The target is a bacterial cytochrome c domain-containing protein.

Target sequence: MLRQIFKHISKLFSLLVLTSLLACTNQSEPALQQSVTAPNKPVNYQRWYTTQQVEQGQALYTQYCQACHLANAKGTQSWKKRLEDGSFPPPPLNGTAHAWHHSLEVLMRVIHQGGIPMGGRMPAFGETLSDDEKRAVIAYFQSFWPDEIYQKWAQMNAR

Starting minibinder sequence: GKEIEKVFKELDEPDARIAFMDFRLNSSQFSELLKELKKLLEKYKGKKSPSDVFFELYEEFMQ

Predicted complex (target, then binder):
């Protein structure tokens, strides 16, 4: 149902391709030929972080994050259900929840400011962690992200 | 305006609010998103969480 708008937009390109195929029997149709041979945008982003950053991030995650987001960044099992006080529990950061919907810049900002400005309960770490340390924590929990999730994130992050 | 504030309050889950406020669309695209989001939030009230409604639409726009 949410896909109704986008389905109609994508159909506009198919008419142009079909008209191009009628160029001649030698099939010099530039659009079809160009679209087949033209390099696609990169579909395999390299992980931005190093092994050293992941190792540093693991130590920092253990110290500052694990009490709430749990081991291996798995978060609370029922993270979609409000707690008794009406707040949401700490979500997974391992790619199974919404962390991958946020750019690196936004992930950095959330660690810096905490969740309270947005109605959450995560404390701010801006006075505790340097920017390099925040990036290391992010590297650590992103290391759990399946490649498919990381690729979607990297494409959105590059926008 | 008041329209954006009302949607923000309805999205009450922090990740949805964060993504909604960081949504980098031109003003025409954002207006279209906001219009569709309001319709879907009302349609699925009590049936889907506001966060699920938002992120399904968000992925469509950001893909």

Every structure and effect described here comes from a structure prediction model, and no binding was measured.

The first trial applies D22->V + E60->K to the starting design, which serves as the template, the best design so far. Binder D22, in helix 2, rests against target V106, while E60, in helix 4, has no persistent partner. The pair is strongly disfavored by the calculation, which finds no reliable binding arrangement. Valine might seem a natural neighbor for V106, but it gives up a charge near target R109 and suits a helix poorly, although either mutation could be responsible.

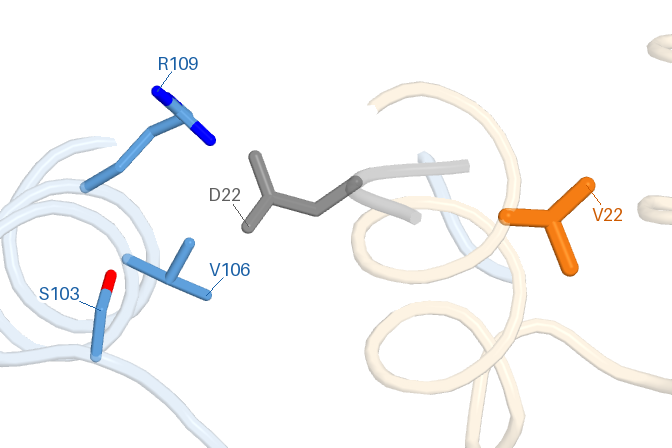
D22->V near target S103, V106 and R109, with the old side chain in gray, the new one in orange and target residues in blue. Only one of the repeated predictions is pictured each time, with dashes for its possible hydrogen bonds; the text counts only contacts that most of the models share.

Trial 2, E32->I + L57->M, changes residues in binder helices 3 and 4 that make no lasting contact with the target. The variant ranks worse. The binder shifts, and I32 meets target F6, I9 and F13 while M57 stays unengaged. Binder F8 leaves target M118, and binder E13 moves from F88 to H98. The new hydrophobic patch may attract the target's greasy N-terminal segment at the expense of existing contacts.

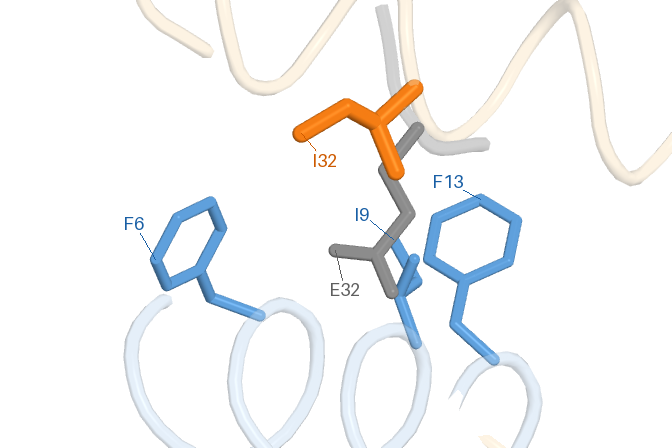
E32->I with target F6, I9 and F13.

In trial 3, E13->L replaces a binder loop glutamate that lies against target F88. Predicted affinity is much lower, and the binder can no longer be placed with confidence. Leucine could in principle pack well on an aromatic ring, so the old contact does not explain the result. This exposed loop may need a polar or acidic side chain.

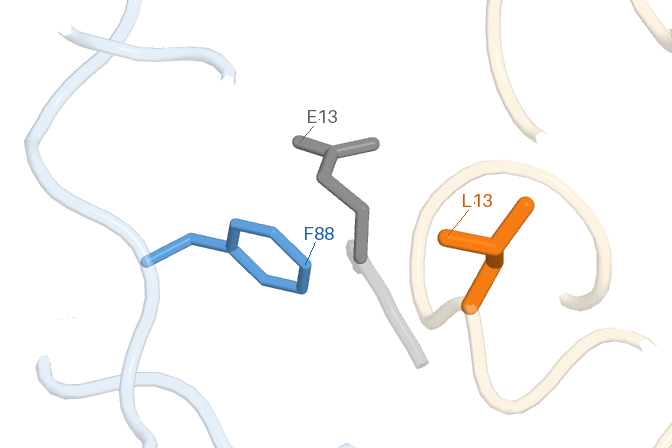
E13->L beside target F88.

Trial 4 tests Q29->E + E36->K, in a binder loop and helix 3 respectively, where neither original residue steadily touches the target. The modelled interface improves. E29 forms a salt bridge with target R159, while K36 finds no partner. Pairing an acid with this C-terminal arginine plausibly explains the gain, though the mutations are not tested separately. Both are carried forward in the new template.

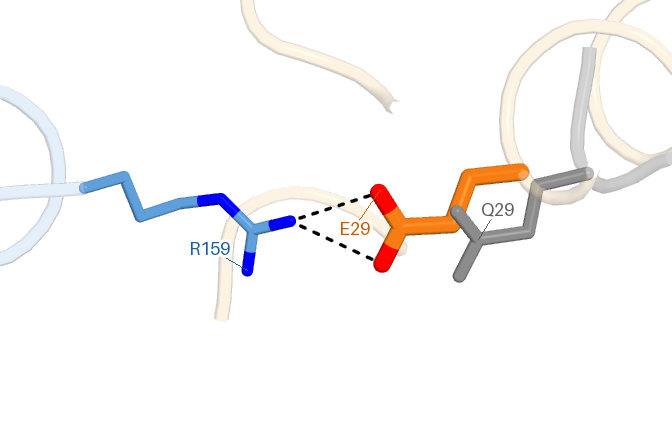
Q29->E with target R159.

Trial 5 introduces K9->E + R24->K. Binder K9, in helix 1, is free of the target, whereas R24, in helix 2, hydrogen-bonds to the backbone of target M156. This variant ranks far worse. E9 makes no contact, and K24 only grazes target E105. The binder moves, losing contacts with target F88, M118 and G120 and bringing its D22 near the like-charged E105. Lysine keeps arginine's charge but offers fewer hydrogen-bonding geometries, so the lost backbone bond is a possible cause.

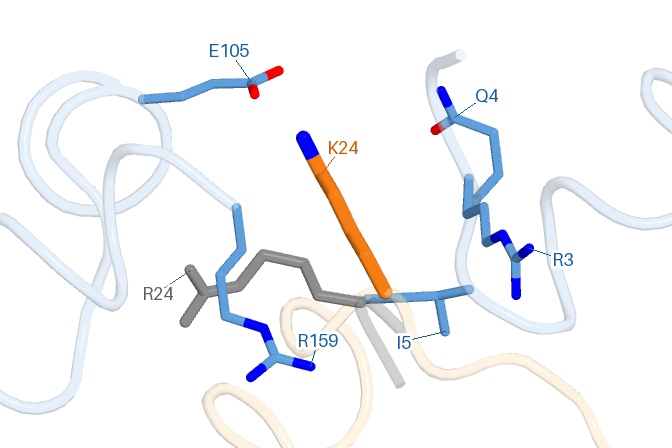
R24->K with nearby target residues, including E105 and R159.

The sixth trial, S49->E, alters a binder loop serine with no stable target contact. The mutation is expected to reduce affinity. E49 also lacks a partner, yet the binder shifts away from target F88, M118 and G120, and gains at H98, H102 and S103 apparently fail to compensate. The effect seems indirect, perhaps arising from the shape of the loop before helix 4.

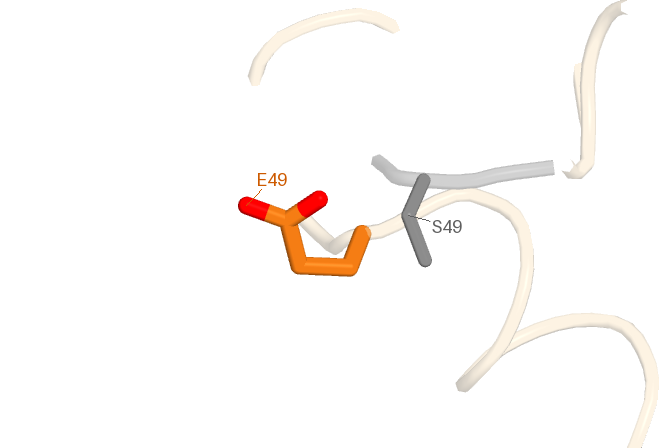
S49->E, with no target residue near enough to be drawn.

Trial 7 makes F55->Q in binder helix 4, where the phenylalanine sits against target H98 and H101. The calculation heavily disfavors it and yields no dependable complex. Because this mutation stands alone, it points directly to position 55. A flexible polar amide probably cannot replace the flat, nonpolar surface that the ring offers to the histidines.

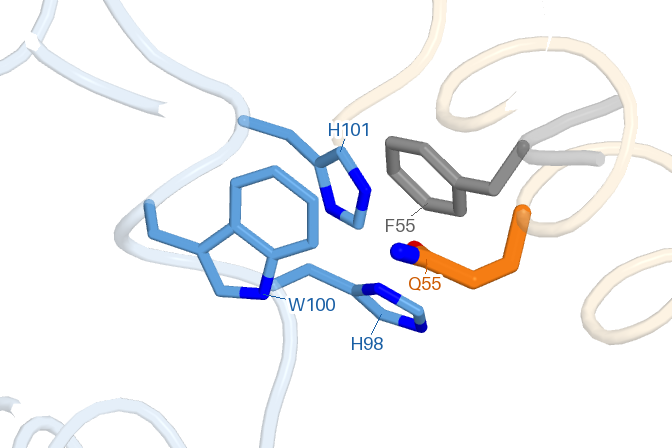
F55->Q beside target H98, W100 and H101.

Trial 8 stays in helix 4 with E59->Y + F61->I. Binder E59 contacts target W100 and H101 and hydrogen-bonds to the latter, while F61 just brushes target R159. The modelled interface deteriorates sharply, leaving the binder's position uncertain. A bulky tyrosine is unlikely to reproduce the carboxylate's hydrogen bond, but the loss of the ring at 61 could also contribute.

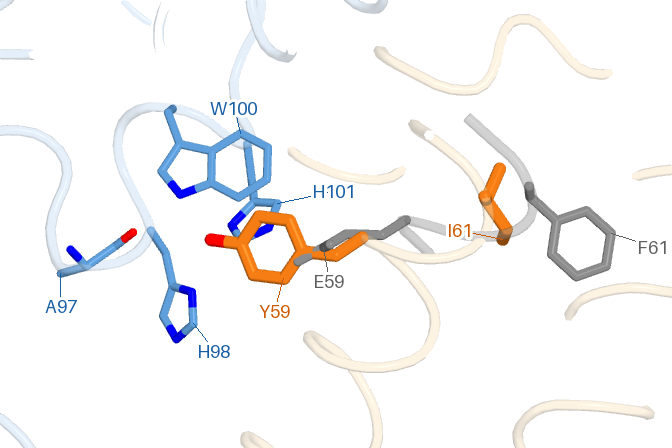
E59->Y + F61->I, with target A97, H98, W100 and H101.

Trial 9 returns to helix 2 with D22->I. In the current template, the aspartate touches target V106 only lightly. Predicted affinity falls steeply. I22 does settle against V106, but the binder shifts, its E13 leaves target F88, and both its E29 and M62 lose target R159. As with valine, a branched hydrophobic residue seems a poor substitute for the acid here, even when it makes the local contact one would expect.

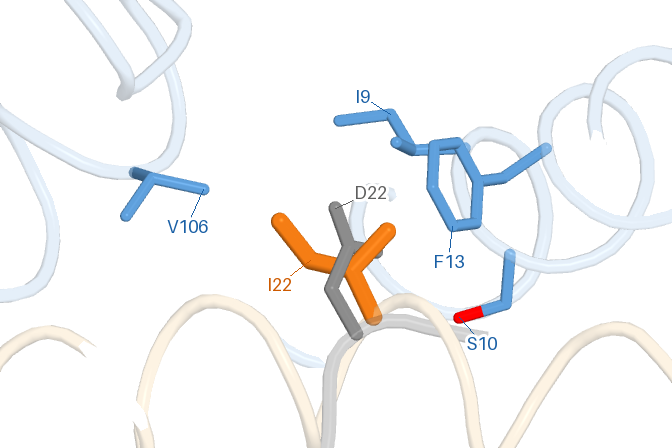
D22->I with target V106, I9, S10 and F13.

In trial 10, D12->F replaces a binder loop aspartate that contacts target R82 and F88 and forms a salt bridge with R82. The design ranks much worse. F12 finds no steady partner, and the displaced binder loses contacts with target M118 and G120 while its F8 and F30 meet target I9 and F13. As in trial 2, extra hydrophobic surface may encourage a competing arrangement involving the target's N-terminal segment.

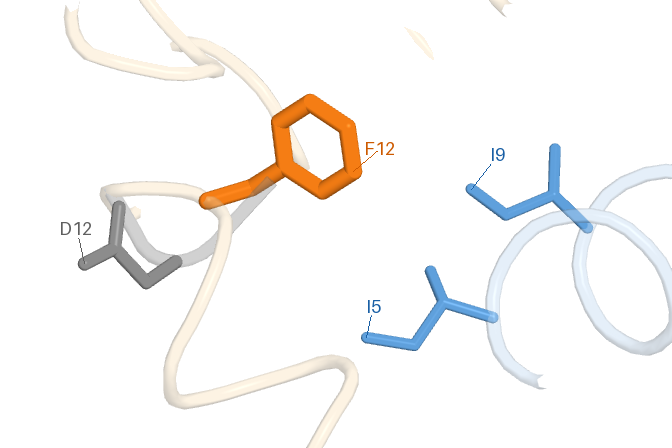
D12->F with target I5 and I9.

Trial 11 combines P14->A + F55->W. Binder P14, at the start of helix 2, lies against target F88 and G120, and F55 against H98 and H101. The combination is strongly disfavored, with no convincing bound structure. Tryptophan preserves aromatic character but may be too large for the space beside the histidines. This trial alone cannot separate that effect from removal of the proline.

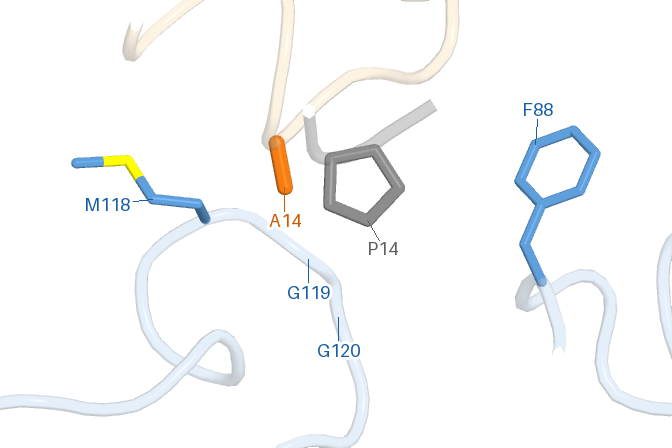
P14->A near target F88, M118, G119 and G120.

Trial 12 pairs K9->E + P14->A, changing the unengaged helix 1 lysine and the proline that touches target F88 and G120. Predicted affinity is higher, and this variant becomes the template. E9 remains out of contact, and A14 keeps F88 but not G120. Binder E13 moves from F88 to target W79 and forms a salt bridge with K80, binder D15 fits more closely against H102, and binder D12 gives up its salt bridge with R82. Removing the proline may let the adjoining loop resettle, though neither mutation can be credited alone. Since both are tolerated here, R24->K and F55->W become the likelier causes of the losses in trials 5 and 11.

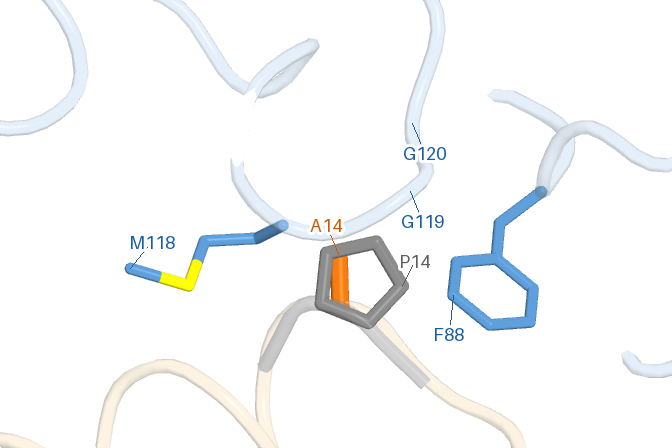
P14->A with target F88 and residues M118 to G120.

Trial 13 is R17->Q + F55->L. Binder R17, in helix 2, lies against target F88 and M118 and hydrogen-bonds to the M118 backbone, despite being near the like-charged R82. F55 still contacts target H98 and H101. The pair is expected to reduce affinity greatly, and no trustworthy complex emerges. Glutamine removes the possible repulsion but has less reach, and leucine is hydrophobic without being flat, so either could cost important contacts.

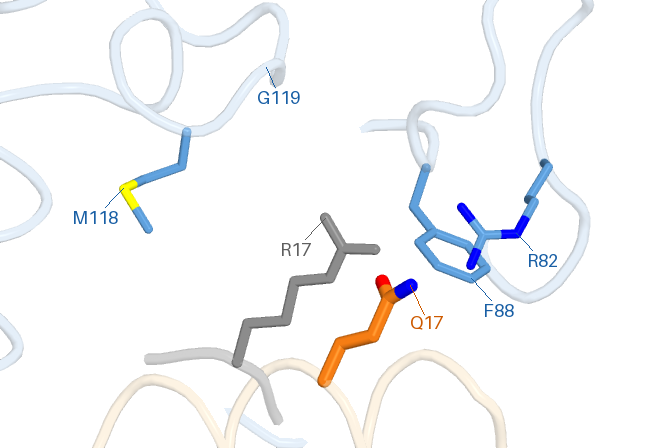
R17->Q beside target R82, F88, M118 and G119.

Trial 14, Y58->E + F61->M, replaces two aromatic residues in binder helix 4. Y58 rests on target H101 and M156, and the backbone of F61 hydrogen-bonds to target R159. The variant ranks far below the template and has no well-defined placement. Methionine could in principle keep a backbone bond, which makes the loss of the tyrosine ring the more obvious suspect, though this is not isolated.

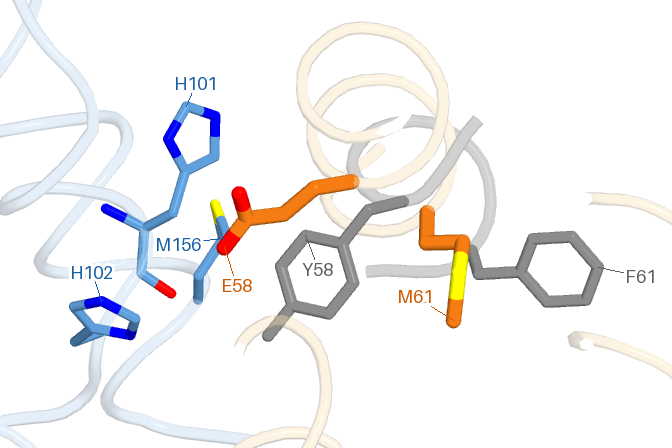
Y58->E + F61->M, with target H101, H102 and M156.

Trial 15 brings A19->V + E59->D. Binder A19, in helix 2, makes a glancing contact with target H102, while E59 lies along W100 and H101 and hydrogen-bonds to H101. The modelled interface deteriorates markedly. V19 now touches H101, and D59 keeps the hydrogen bond but loses the packing against both rings. Binder Y58 and F61 also lose target M156 and R159, respectively. Aspartate may be too short to do both of glutamate's jobs, or valine may crowd the histidines.

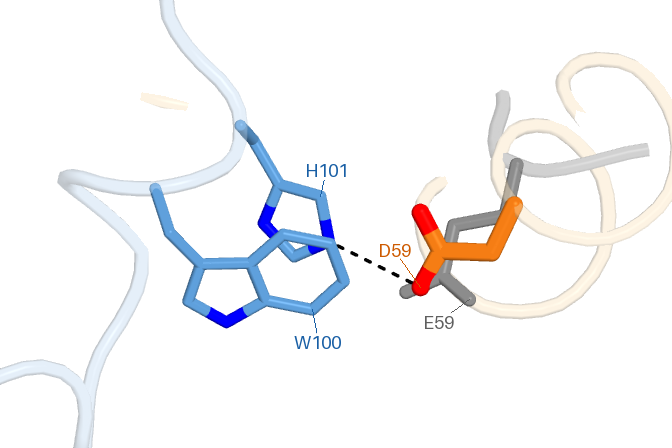
E59->D beside target W100 and H101.

In trial 16, L25->Q changes a residue in binder helix 2 that has no regular contact with the target. The calculation favors the mutation, and it joins the template. Q25 makes no contact either, and binder Y58 loses its contact with target M156, so the contacts do not explain the gain. A polar side chain may simply suit this position better than an unengaged hydrophobic one.

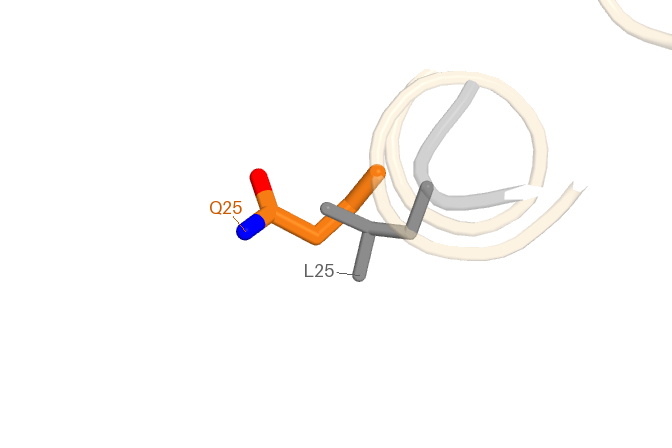
L25->Q, with no target residue within drawing range.

Trial 17 tests L11->E + S49->F at two binder loop positions that only skim the target, L11 at F88 and S49 at K80. Predicted affinity drops substantially, and the binding arrangement becomes unreliable. Such marginal contacts explain little. The leucine may support the binder's own fold, and serine may suit its loop better than either larger residue tried there.

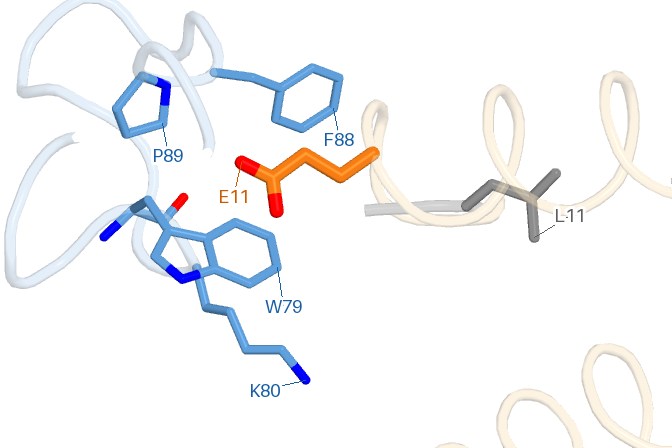
L11->E near target W79, K80, F88 and P89.

Trial 18 applies R17->Q + F55->H, again changing the arginine that engages target F88 and M118 and the phenylalanine against H98 and H101. It ranks much worse, with no credible docking of the binder. Histidine retains a ring at 55, but a smaller and more polar one. Since glutamine is also present at 17, the share of each mutation is unknown.

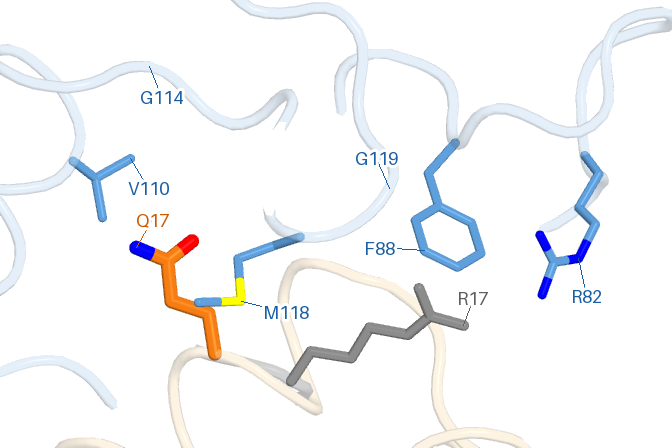
R17->Q with nearby target residues, including R82, F88 and M118.

Trial 19 makes A14->S + R17->E in binder helix 2. A14 lightly touches target F88 and M118, and R17 holds its contacts with both, including the backbone hydrogen bond. The calculation strongly disfavors the pair and cannot position the binder with confidence. An acid might be expected to attract target R82, but it cannot donate arginine's hydrogen bond. That loss is a plausible cause, although serine may contribute.

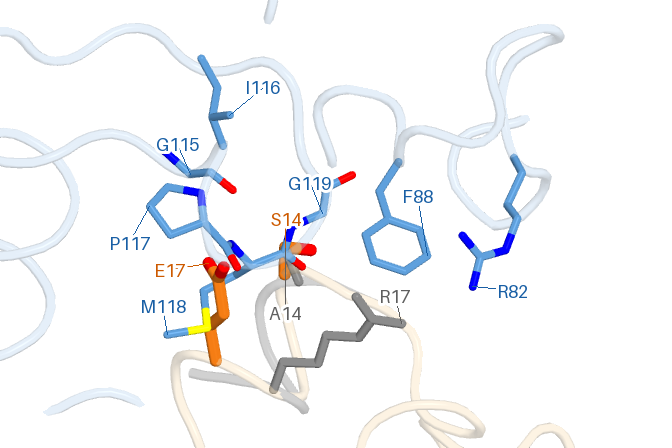
A14->S + R17->E near target R82, F88 and M118.

The best design overall is the template from trial 16, carrying K9->E + P14->A + L25->Q + Q29->E + E36->K. It ranks far better than the starting design, and its interface is predicted with confidence.

Final minibinder sequence: GKEIEKVFEELDEADARIAFMDFRQNSSEFSELLKKLKKLLEKYKGKKSPSDVFFELYEEFMQ

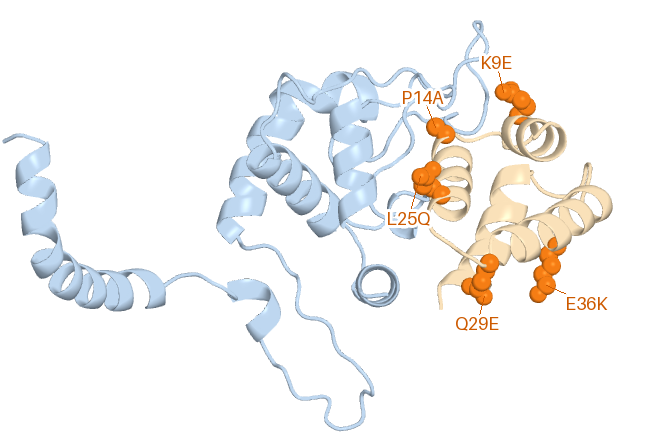
The final complex, with the target in pale blue, the binder in pale orange and side chains that differ from the start as orange spheres.

The predictions favor a binder that covers target H98, W100 and H101 from helix 4, with phenylalanine at 55, tyrosine at 58 and a full-length glutamate at 59. The evidence is most direct for F55. From helix 2, they favor an arginine at 17 that reaches the backbone of target M118, an aspartate at 22 that contacts V106 and, in the final model, pairs with R109, and probably an arginine at 24. Other contacts persist without having been tested: binder F8 and I18 provide hydrophobic surface for target M118, with I18 also meeting H102 and V110; binder D15 hydrogen-bonds to H102, D52 pairs with K80, and M62 lies against M156 and R159.

Around this center, the calculation prefers polar or acidic side chains at binder positions 12, 13, 25 and 29, although the salt bridges from 12, 13 and 29 do not persist in the final model. It disfavors hydrophobic replacements for the acids at 12, 13 and 22, larger residues at 49, and probably new greasy patches that attract the target's N-terminal segment. Even conservative substitutions at the central contacts accompany large predicted losses, so the predictions favor preserving those side chains and adjusting the edges of the interface.